The target was the hexitol phosphatase HxpB from Gammaproteobacteria.

Target sequence: CCSEVSISPLFRWPNSVCHFMREAVALCKEQGLLVGLASASPLHMLEKVLTMFDLRDSFDALASAEKLPYSKPHPQVYLDCAAKLGVDPLTCVALEDSVNGMIASKAARMRSIVVPAPEAQNDPRFVLANVKLSSLTELTAKDLLG

Starting antibody Fv: VH: QVQLQESGPGLVKPSETLSLTCTVSGFSLRGSRWHWVRQAPGKGLEWLGVIVNNGHATYNTPFTSRLTISVDTSKNQFSLKLSSVTAADTAVYYCARVGAMRFDHWGQGTLVTVSS VL: EIVLTQSPDFQSVTPKEKVTITCRASQSIYTELHWYQQKPDQSPKLLIKHASKLVSGIPSRFSGSGSGTDFTLTINSLEAEDAATYYCQQYDQYPYTFGQGTKLEIK

The two are predicted to dock like this:
């Protein structure tokens, strides 16, 4: 089983968001999951940001939608990430904070865990997700493994 | 610390199946990608395929009909079987780990000679 | 399949000289290329990751550059211990592929 870490939609990763991301990735690694990053940002930007936060070595694949014809909610960036990891998308779980990201992950036939922004917590479209959390601090091994 | 060790017969007859096992110590098979690479004498490196802990494997195109890579999580091992071998399959076979997108650990390599 | 073509195949070099090895990819692989060193009867050893990042413990005389399709490994002042075969390897997509190798010898 593998985990696909959701895009943070951040131009810059605030220290607080990076902290929660670090904890989520650590949990995935504790469960023995491969971890990928699927993002609309250029690959060099993803590498730079992950290096800045000392997370570069925590990811097993980086996939960018920058040069794809369509970004999220199209599933291709998630499919690319799974291919780079060498795994079947059906065995993946995606962490997402947006409706478009959730749709992309479900269209890739992955399980989807959403952590919406507080102001979006009541958006009824998030019913499509397999798991909805109020915060990444609520993420458990059971959520990842299903 | 992570160590990889290839084991298996050093001599295989033509048309038979080459079978090797990589024993991994110091690290669980989970969370990494496990590869086989070979090198014919005096030649370059040739990627054969990869497997992850759940058994999903990806093979280099020329080998899709002859190659099987498998895992045994209870023994912390992964294995290679290459059927219908010829002299062209004589090579040093390496098992290797990919972590953080790079080959960060290699076995010592084992020479397998295909000869009658 | 992404083909990596190295140049030269072989080079005999005087110690302390600068050595340049090139690797050309058949399509853009961005910066998703590694360089490995392999000495006789040994497993490959990672030197440069992500086209230009020196691996911890590798002497600073080694450097890498390039992006897209054209990549270069440079040894700024060759030492006797650098006699080896050097391979580029792409990790942009499966199947992973290696260049054919560049063998360096000491004069």
């Amino acid at each position: 089983c593998c985990s696909e870490v959701s895009i943070s939609p951040l131009f810059r990763w605030p220290n607080s968001v990076c902290h929660f991301m670090r904890e989520a990735v650590a949990l995935c690694k504790e469960q023995g999951l491969l971890v990928g990053l699927a993002s609309a940002s250029p690959l060099h930007m993803l590498e730079k940001v992950l290096t800045m936060f000392d997370l570069r070595d925590s990811f097993d694949a980086l996939a960018s939608a920058e040069k794809l014809p369509y970004s999220k909610p199209h599933p291709q960036v998630y499919l690319d990430c799974a291919a780079k990891l060498g795994v079947d998308p059906l065995t993946c779980v995606a962490l997402e904070d947006s409706v478009n990201g959730m749709i992309a992950s479900k269209a890739a036939r992955m399980r989807s865990i959403v952590v919406p922004a507080p102001e979006a917590q009541n958006d009824p479209r998030f019913v499509l997700a397999n798991v909805k959390l109020s915060s990444l601090t609520e993420l458990t091994a059971k959520d990842l493994l299903g | 610390q992570v160590q990889l060790q290839e084991s298996g017969p050093g001599l295989v007859k033509p048309s038979e199946t080459l079978s090797l096992t990589c024993t991994v110590s110091g690290f669980s098979l989970r969370g990494s990608r496990w590869h086989w690479v070979r090198q014919a004498p005096g030649k370059g490196l040739e990627w054969l395929g990869v497997i992850v802990n759940n058994g999903h494997a990806t093979y280099n195109t020329p080998f899709t009909s002859r190659l099987t890579i498998s895992v045994d999580t209870s023994k912390n091992q992964f294995s290679l079987k290459l059927s219908s071998v010829t002299a062209a399959d004589t090579a040093v076979y390496y098992c290797a780990r990919v972590g953080a997108m790079r080959f960060d650990h290699w076995g010592q390599g084992t020479l397998v000679t295909v000869s009658s | 399949e992404i083909v990596l073509t190295q140049s030269p195949d072989f080079q005999s070099v005087t110690p302390k000289e600068k050595v340049t090895i090139t690797c050309r990819a058949s399509q853009s692989i961005y910066t998703e290329l590694h360089w490995y060193q392999q000495k006789p009867d040994q497993s490959p050893k990672l030197l440069i990751k992500h086209a230009s990042k020196l691996v911890s413990g590798i002497p600073s005389r080694f450097s890498g550059s390039g992006s897209g399709t054209d990549f270069t490994l440079t040894i700024n002042s060759l030492e006797a211990e650098d006699a080896a075969t050097y391979y580029c390897q792409q990790y942009d997509q499966y199947p992973y592929t290696f260049g054919q190798g560049t063998k360096l010898e000491i004069k």

All structures and rankings below came from computational prediction, and none from measurement.

In the first step, heavy R33Q (each chain numbered sequentially) ranked far lower than the starting design. Heavy Arg33, in CDR-H1, had lain against target Leu34, Asp60 and Leu85 and hydrogen-bonded to the backbone of target Asp60 and Lys84. The glutamine variant had no reliable binding mode, perhaps because a shorter, neutral side chain could not bridge those backbone groups.

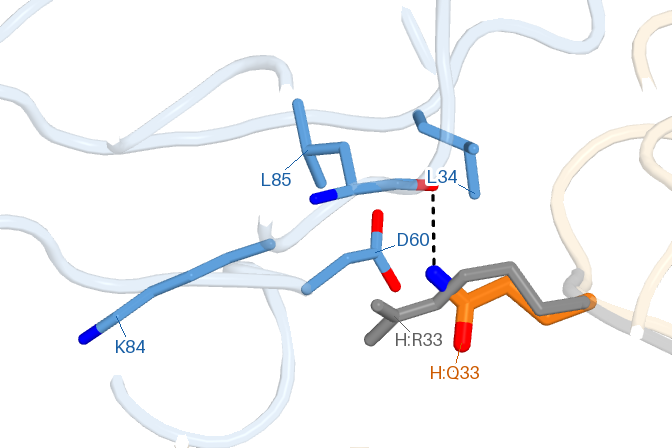
Heavy R33Q, with the old side chain in gray, the new one in orange, and target Leu34, Asp60, Lys84 and Leu85 in blue. These views use one predicted model apiece and draw its polar contacts as dashes; the text follows the consensus of the predictions, so the two can differ.

Heavy T58L + light Y94L was strongly disfavored by the calculation. Light Tyr94, in CDR-L3, had rested on target Gly86, which heavy Thr58 in CDR-H2 only grazed. With both leucines, the antibody could not be placed with confidence. An aromatic ring may suit the exposed backbone at a glycine better than a branched side chain, but the two changes were not separated.

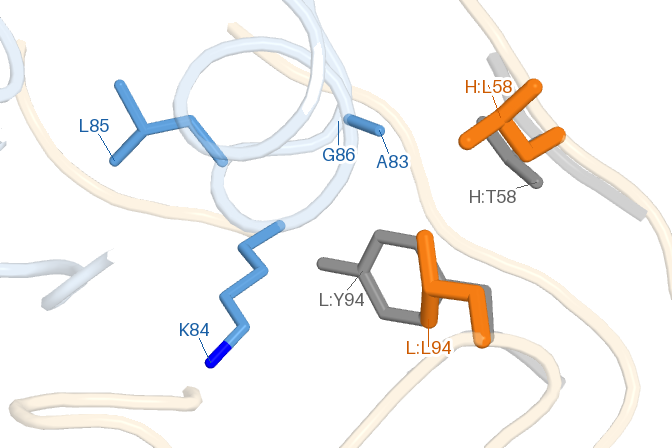
Heavy T58L + light Y94L, laid onto the earlier design's pose, beside target Ala83, Lys84, Leu85 and Gly86.

Heavy R30H + R33M was predicted to be highly damaging. Heavy Arg30, in CDR-H1, had hydrogen-bonded to the backbone of target Gln31 and leaned on target Gly32, and no dependable complex emerged without the two arginines. Methionine cannot donate the side-chain hydrogen bonds of heavy Arg33, an explanation compatible with the glutamine result, although the histidine may also have contributed.

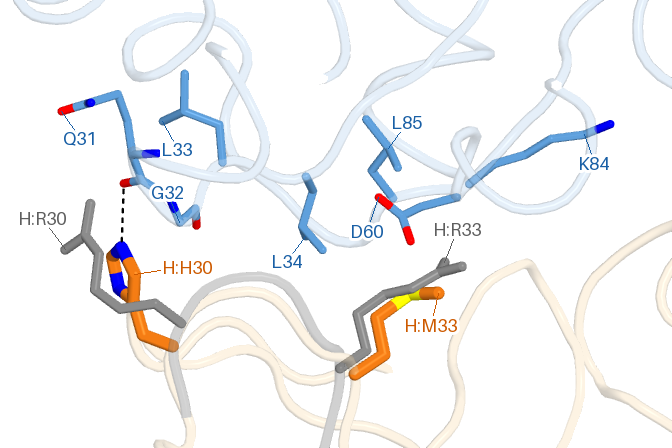
Heavy R30H + R33M among target Gln31, Gly32, Leu34, Asp60, Lys84 and Leu85.

Heavy A100S ranked higher than the start and became the running best. In CDR-H3, alanine had simply touched target Asp57. Serine kept that contact and hydrogen-bonded to the same residue's backbone, while its own backbone bonded to target Asp60. Light Glu32 also gained a salt bridge to target Arg56. The hydroxyl probably helped by supplying a polar partner with little added bulk.

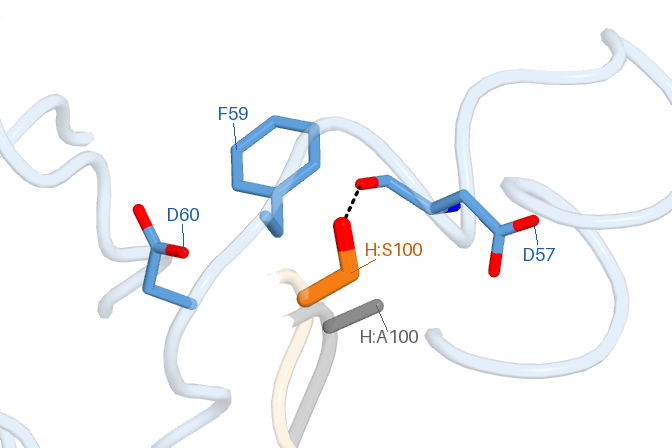
Heavy A100S next to target Asp57, Phe59 and Asp60.

The calculation strongly disfavored heavy H56G. The CDR-H2 histidine had contacted target Val87 and Asp88 and, in the starting model, hydrogen-bonded to the backbone of target Gly86. Glycine left the antibody's placement uncertain, plausibly because it removed the side chain covering this target loop and made the CDR more flexible.

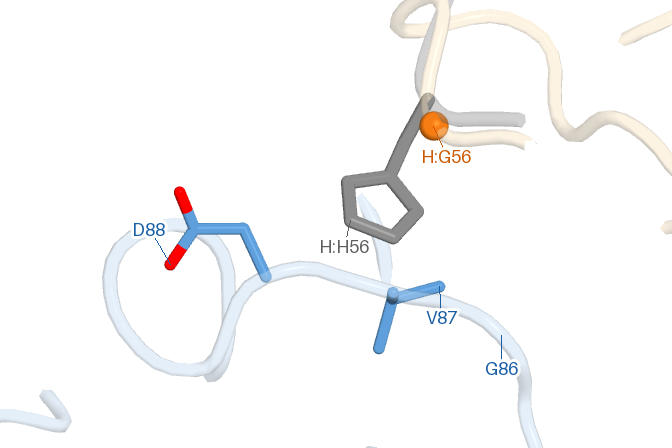
Heavy H56G at target Gly86, Val87 and Asp88.

Light K53E was predicted to be advantageous and was carried forward. The CDR-L2 lysine had made no persistent target contact, whereas glutamate brushed target Thr51 and Arg56. Light Glu32 switched its salt bridge from target Arg56 to Lys84, and heavy Met101 lost contact with target Arg56. A negative charge may have been more welcome near that arginine, though such faint contacts did not fully explain the gain.

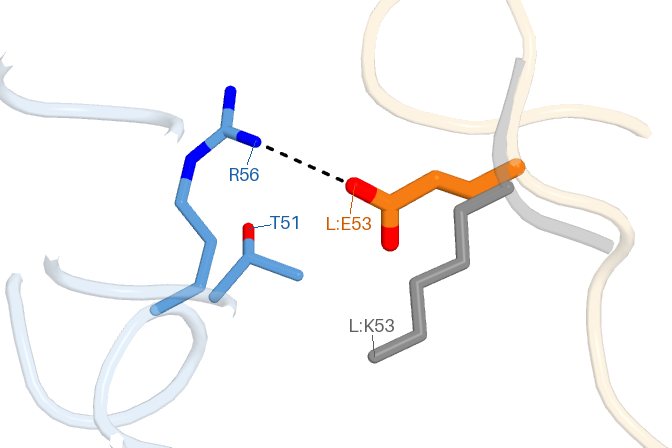
Light K53E near target Thr51 and Arg56.

Heavy R102Y + light E32V ranked lower than the running best. Heavy Arg102 in CDR-H3 had formed a salt bridge with target Asp57, and light Glu32 in CDR-L1 another with target Lys84. The tyrosine only skimmed target Asp57, and the valine target Leu43 and Glu47. Losing the charge pairs apparently outweighed both the removal of a like charge near target Glu47 and a new contact between light Tyr30 and target His44.

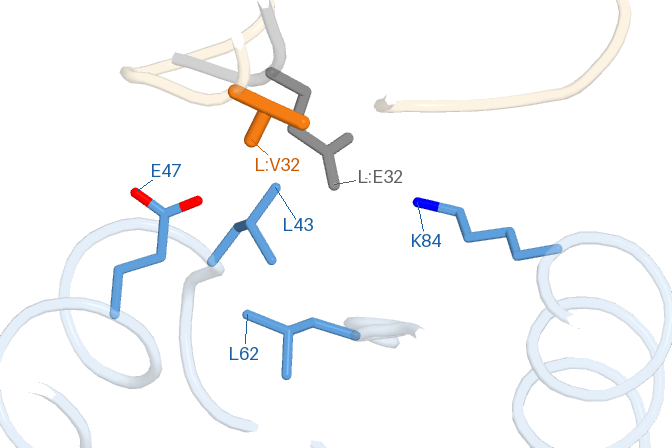
Light E32V with target Leu43, Glu47, Leu62 and Lys84.

Light K49Y, a framework change, was predicted to be severely damaging. Although outside the CDRs, the lysine had made a salt bridge to target Asp57, which tyrosine scarcely reached. This suggested that the helical aspartate needed a positive partner more than an aromatic surface.

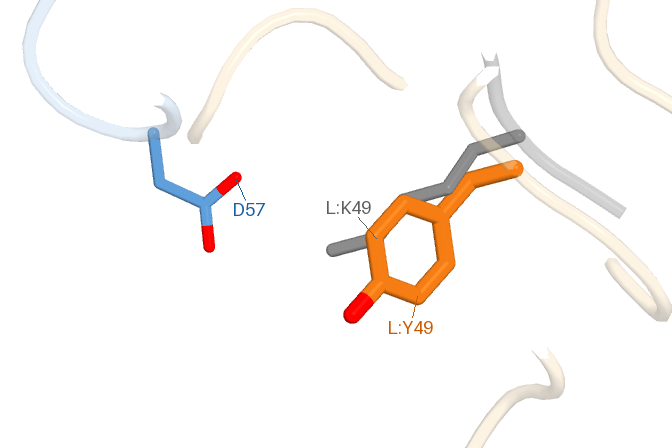
Light K49Y beside target Asp57.

Heavy S32L ranked far lower. The CDR-H1 serine had made only marginal contact with target Leu34, yet leucine yielded no convincing complex. That contact alone did not account for the result. A larger side chain may have disturbed the loop between heavy Arg33 and heavy Gly31, whose backbone had bonded to that of target Gly32.

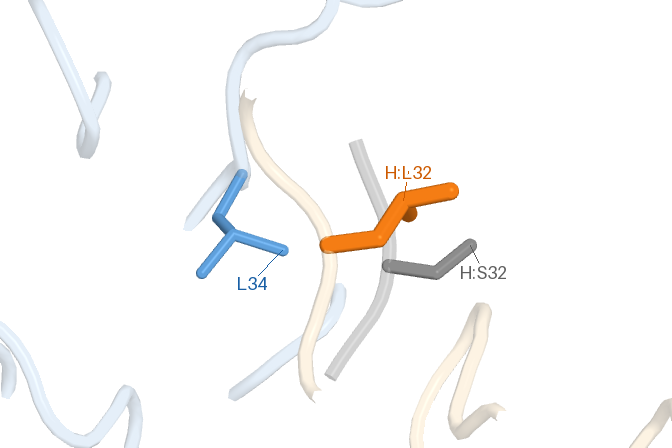
Heavy S32L near target Leu34.

Light Y94W was heavily disfavored. Tyrosine had sat against target Gly86, whereas tryptophan made only glancing contacts with target Ala83, Lys84 and Gly86. Heavy Val52 also lost its contact with target Val87, as did heavy His56 with target Asp88. The larger ring seemed to unsettle the fit along this loop, so aromatic character alone was apparently insufficient.

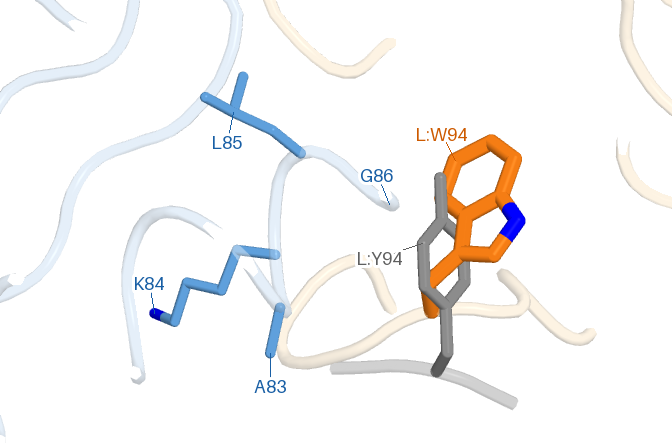
Light Y94W alongside target Ala83, Lys84, Leu85 and Gly86.

Heavy H56D + light Y94N also ranked far below the running best. The aspartate still touched target Val87 and traded packing against target Asp88 for a hydrogen bond to its backbone. The asparagine bonded to the backbone of target Ala83 in place of the ring contact with target Gly86. Elsewhere, heavy Met101 parted from target Phe59, and light Glu32 lost its bridge to target Lys84. The new hydrogen bonds did not appear to repay these losses, though neither change could be blamed alone.

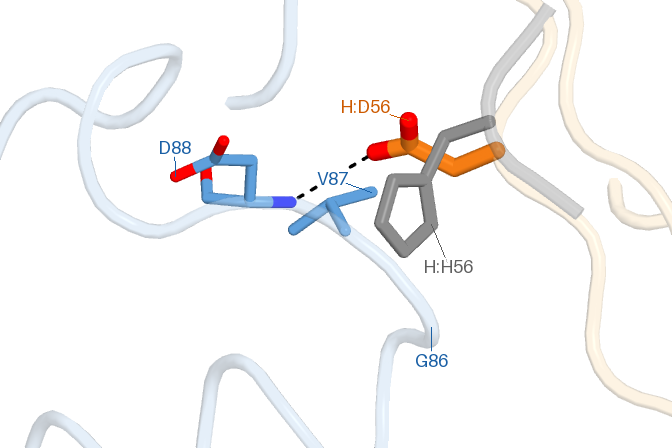
Heavy H56D with target Gly86, Val87 and Asp88.

Heavy S100I was predicted to be very damaging. Serine had contacted target Asp57 and bonded to its backbone, while the isoleucine variant found no well-defined position on the target. Since alanine had supported a complex without a hydroxyl, the branched bulk of isoleucine was probably a problem beyond the missing bond.

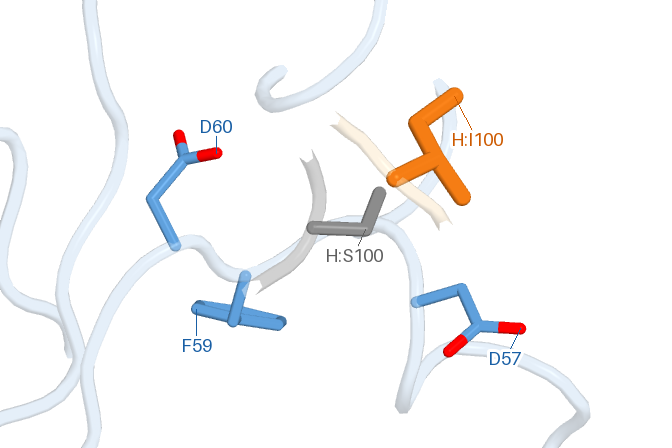
Heavy S100I at target Asp57, Phe59 and Asp60.

With heavy V52I, the design ranked much lower. The CDR-H2 valine had rested against target Val87, and one added methylene left no trustworthy model of the complex. The site may have had little room to spare, even for a chemically similar side chain.

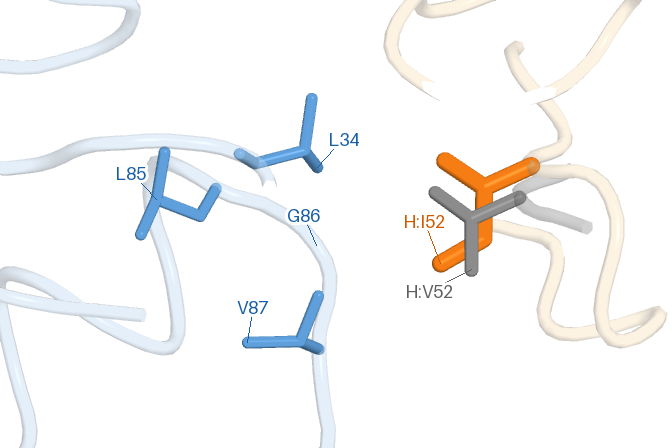
Heavy V52I among target Leu34, Leu85, Gly86 and Val87.

Heavy H56Y + light Y30D was favored by the calculation and became the running best. Heavy Tyr56 retained the histidine's contacts with target Val87 and Asp88 and extended over target Gly86. In CDR-L1, light Asp30 touched target Leu43, as the tyrosine had, and light Glu32 no longer sat close to the like charge of target Glu47. Broader loop coverage, reduced repulsion or both could have produced the gain.

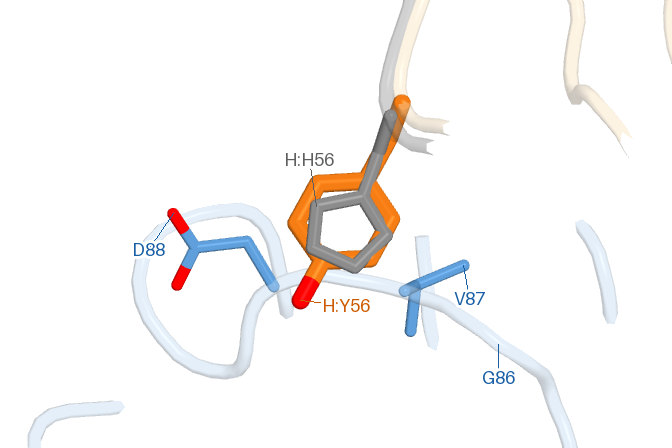
Heavy H56Y beside target Gly86, Val87 and Asp88.

Heavy R102K + light Y96L was strongly disfavored. Lysine preserved the salt bridge to target Asp57, and neither residue at light position 96, in CDR-L3, contacted the target consistently. Heavy Ser100 regained a backbone bond to target Asp60, while light Glu32 again approached target Glu47. These contacts did not readily explain so large a drop.

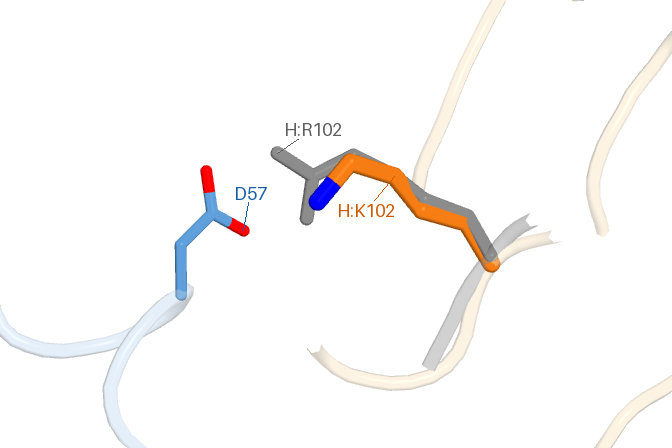
Heavy R102K next to target Asp57.

Light E32V on its own ranked far lower than the running best. Glutamate had lain against target Leu43 and paired with target Lys84, whereas valine merely grazed target Glu47. Heavy Arg30 also lost its contact with target Gly32, and heavy Arg33 its bond to the backbone of target Leu85. The salt bridge may therefore have helped to seat both chains. The milder drop with heavy R102Y + light E32V arose in a different background and did not establish that the tyrosine compensated.

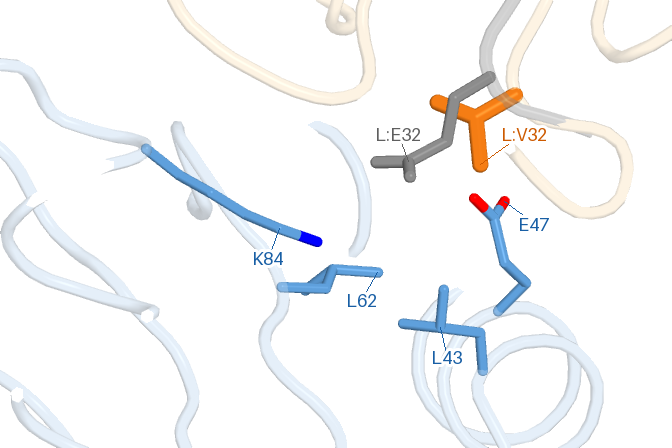
Light E32V near target Leu43, Glu47, Leu62 and Lys84.

The best design overall carried heavy A100S + H56Y and light Y30D + K53E. It ranked far higher than the start, and its interface was predicted with confidence.

Final antibody Fv: VH: QVQLQESGPGLVKPSETLSLTCTVSGFSLRGSRWHWVRQAPGKGLEWLGVIVNNGYATYNTPFTSRLTISVDTSKNQFSLKLSSVTAADTAVYYCARVGSMRFDHWGQGTLVTVSS VL: EIVLTQSPDFQSVTPKEKVTITCRASQSIDTELHWYQQKPDQSPKLLIKHASELVSGIPSRFSGSGSGTDFTLTINSLEAEDAATYYCQQYDQYPYTFGQGTKLEIK

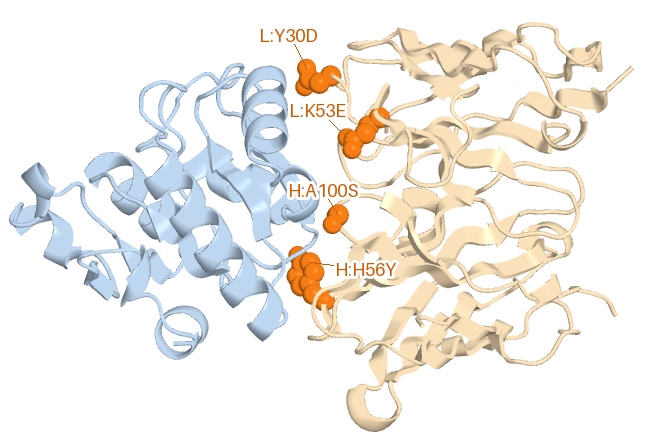
The whole final complex, with the target in pale blue, the antibody in pale orange and the side chains that differ from the start as orange spheres.

Taken together, the predictions favored a binder that hydrogen-bonded to the target's exposed backbone and matched its charges. Heavy Arg30, Gly31, Arg33 and Ser100 supplied the bonds to backbone, with a long arginine preferred at heavy 33 and a small hydroxyl-bearing residue at heavy 100. Positive heavy Arg102 and light Lys49 met target Asp57, while negative light Glu32 and Asp92 met target Lys84. Glutamate was preferred to lysine at light 53, near target Arg56. Rings at heavy 56 and light 94 covered the target loop from Gly86 to Asp88, and heavy Met101 lay along target Asp60 to Leu62. Heavy Tyr56 and light Asp30 were supported only as a pair.

The calculations argued against replacing heavy Arg33, removing the charge at light 32 or 49, or stripping the side chain from heavy 56. They also disfavored bulky aliphatic residues at heavy 32 and 100, and even conservative enlargement of heavy Val52 or light Tyr94.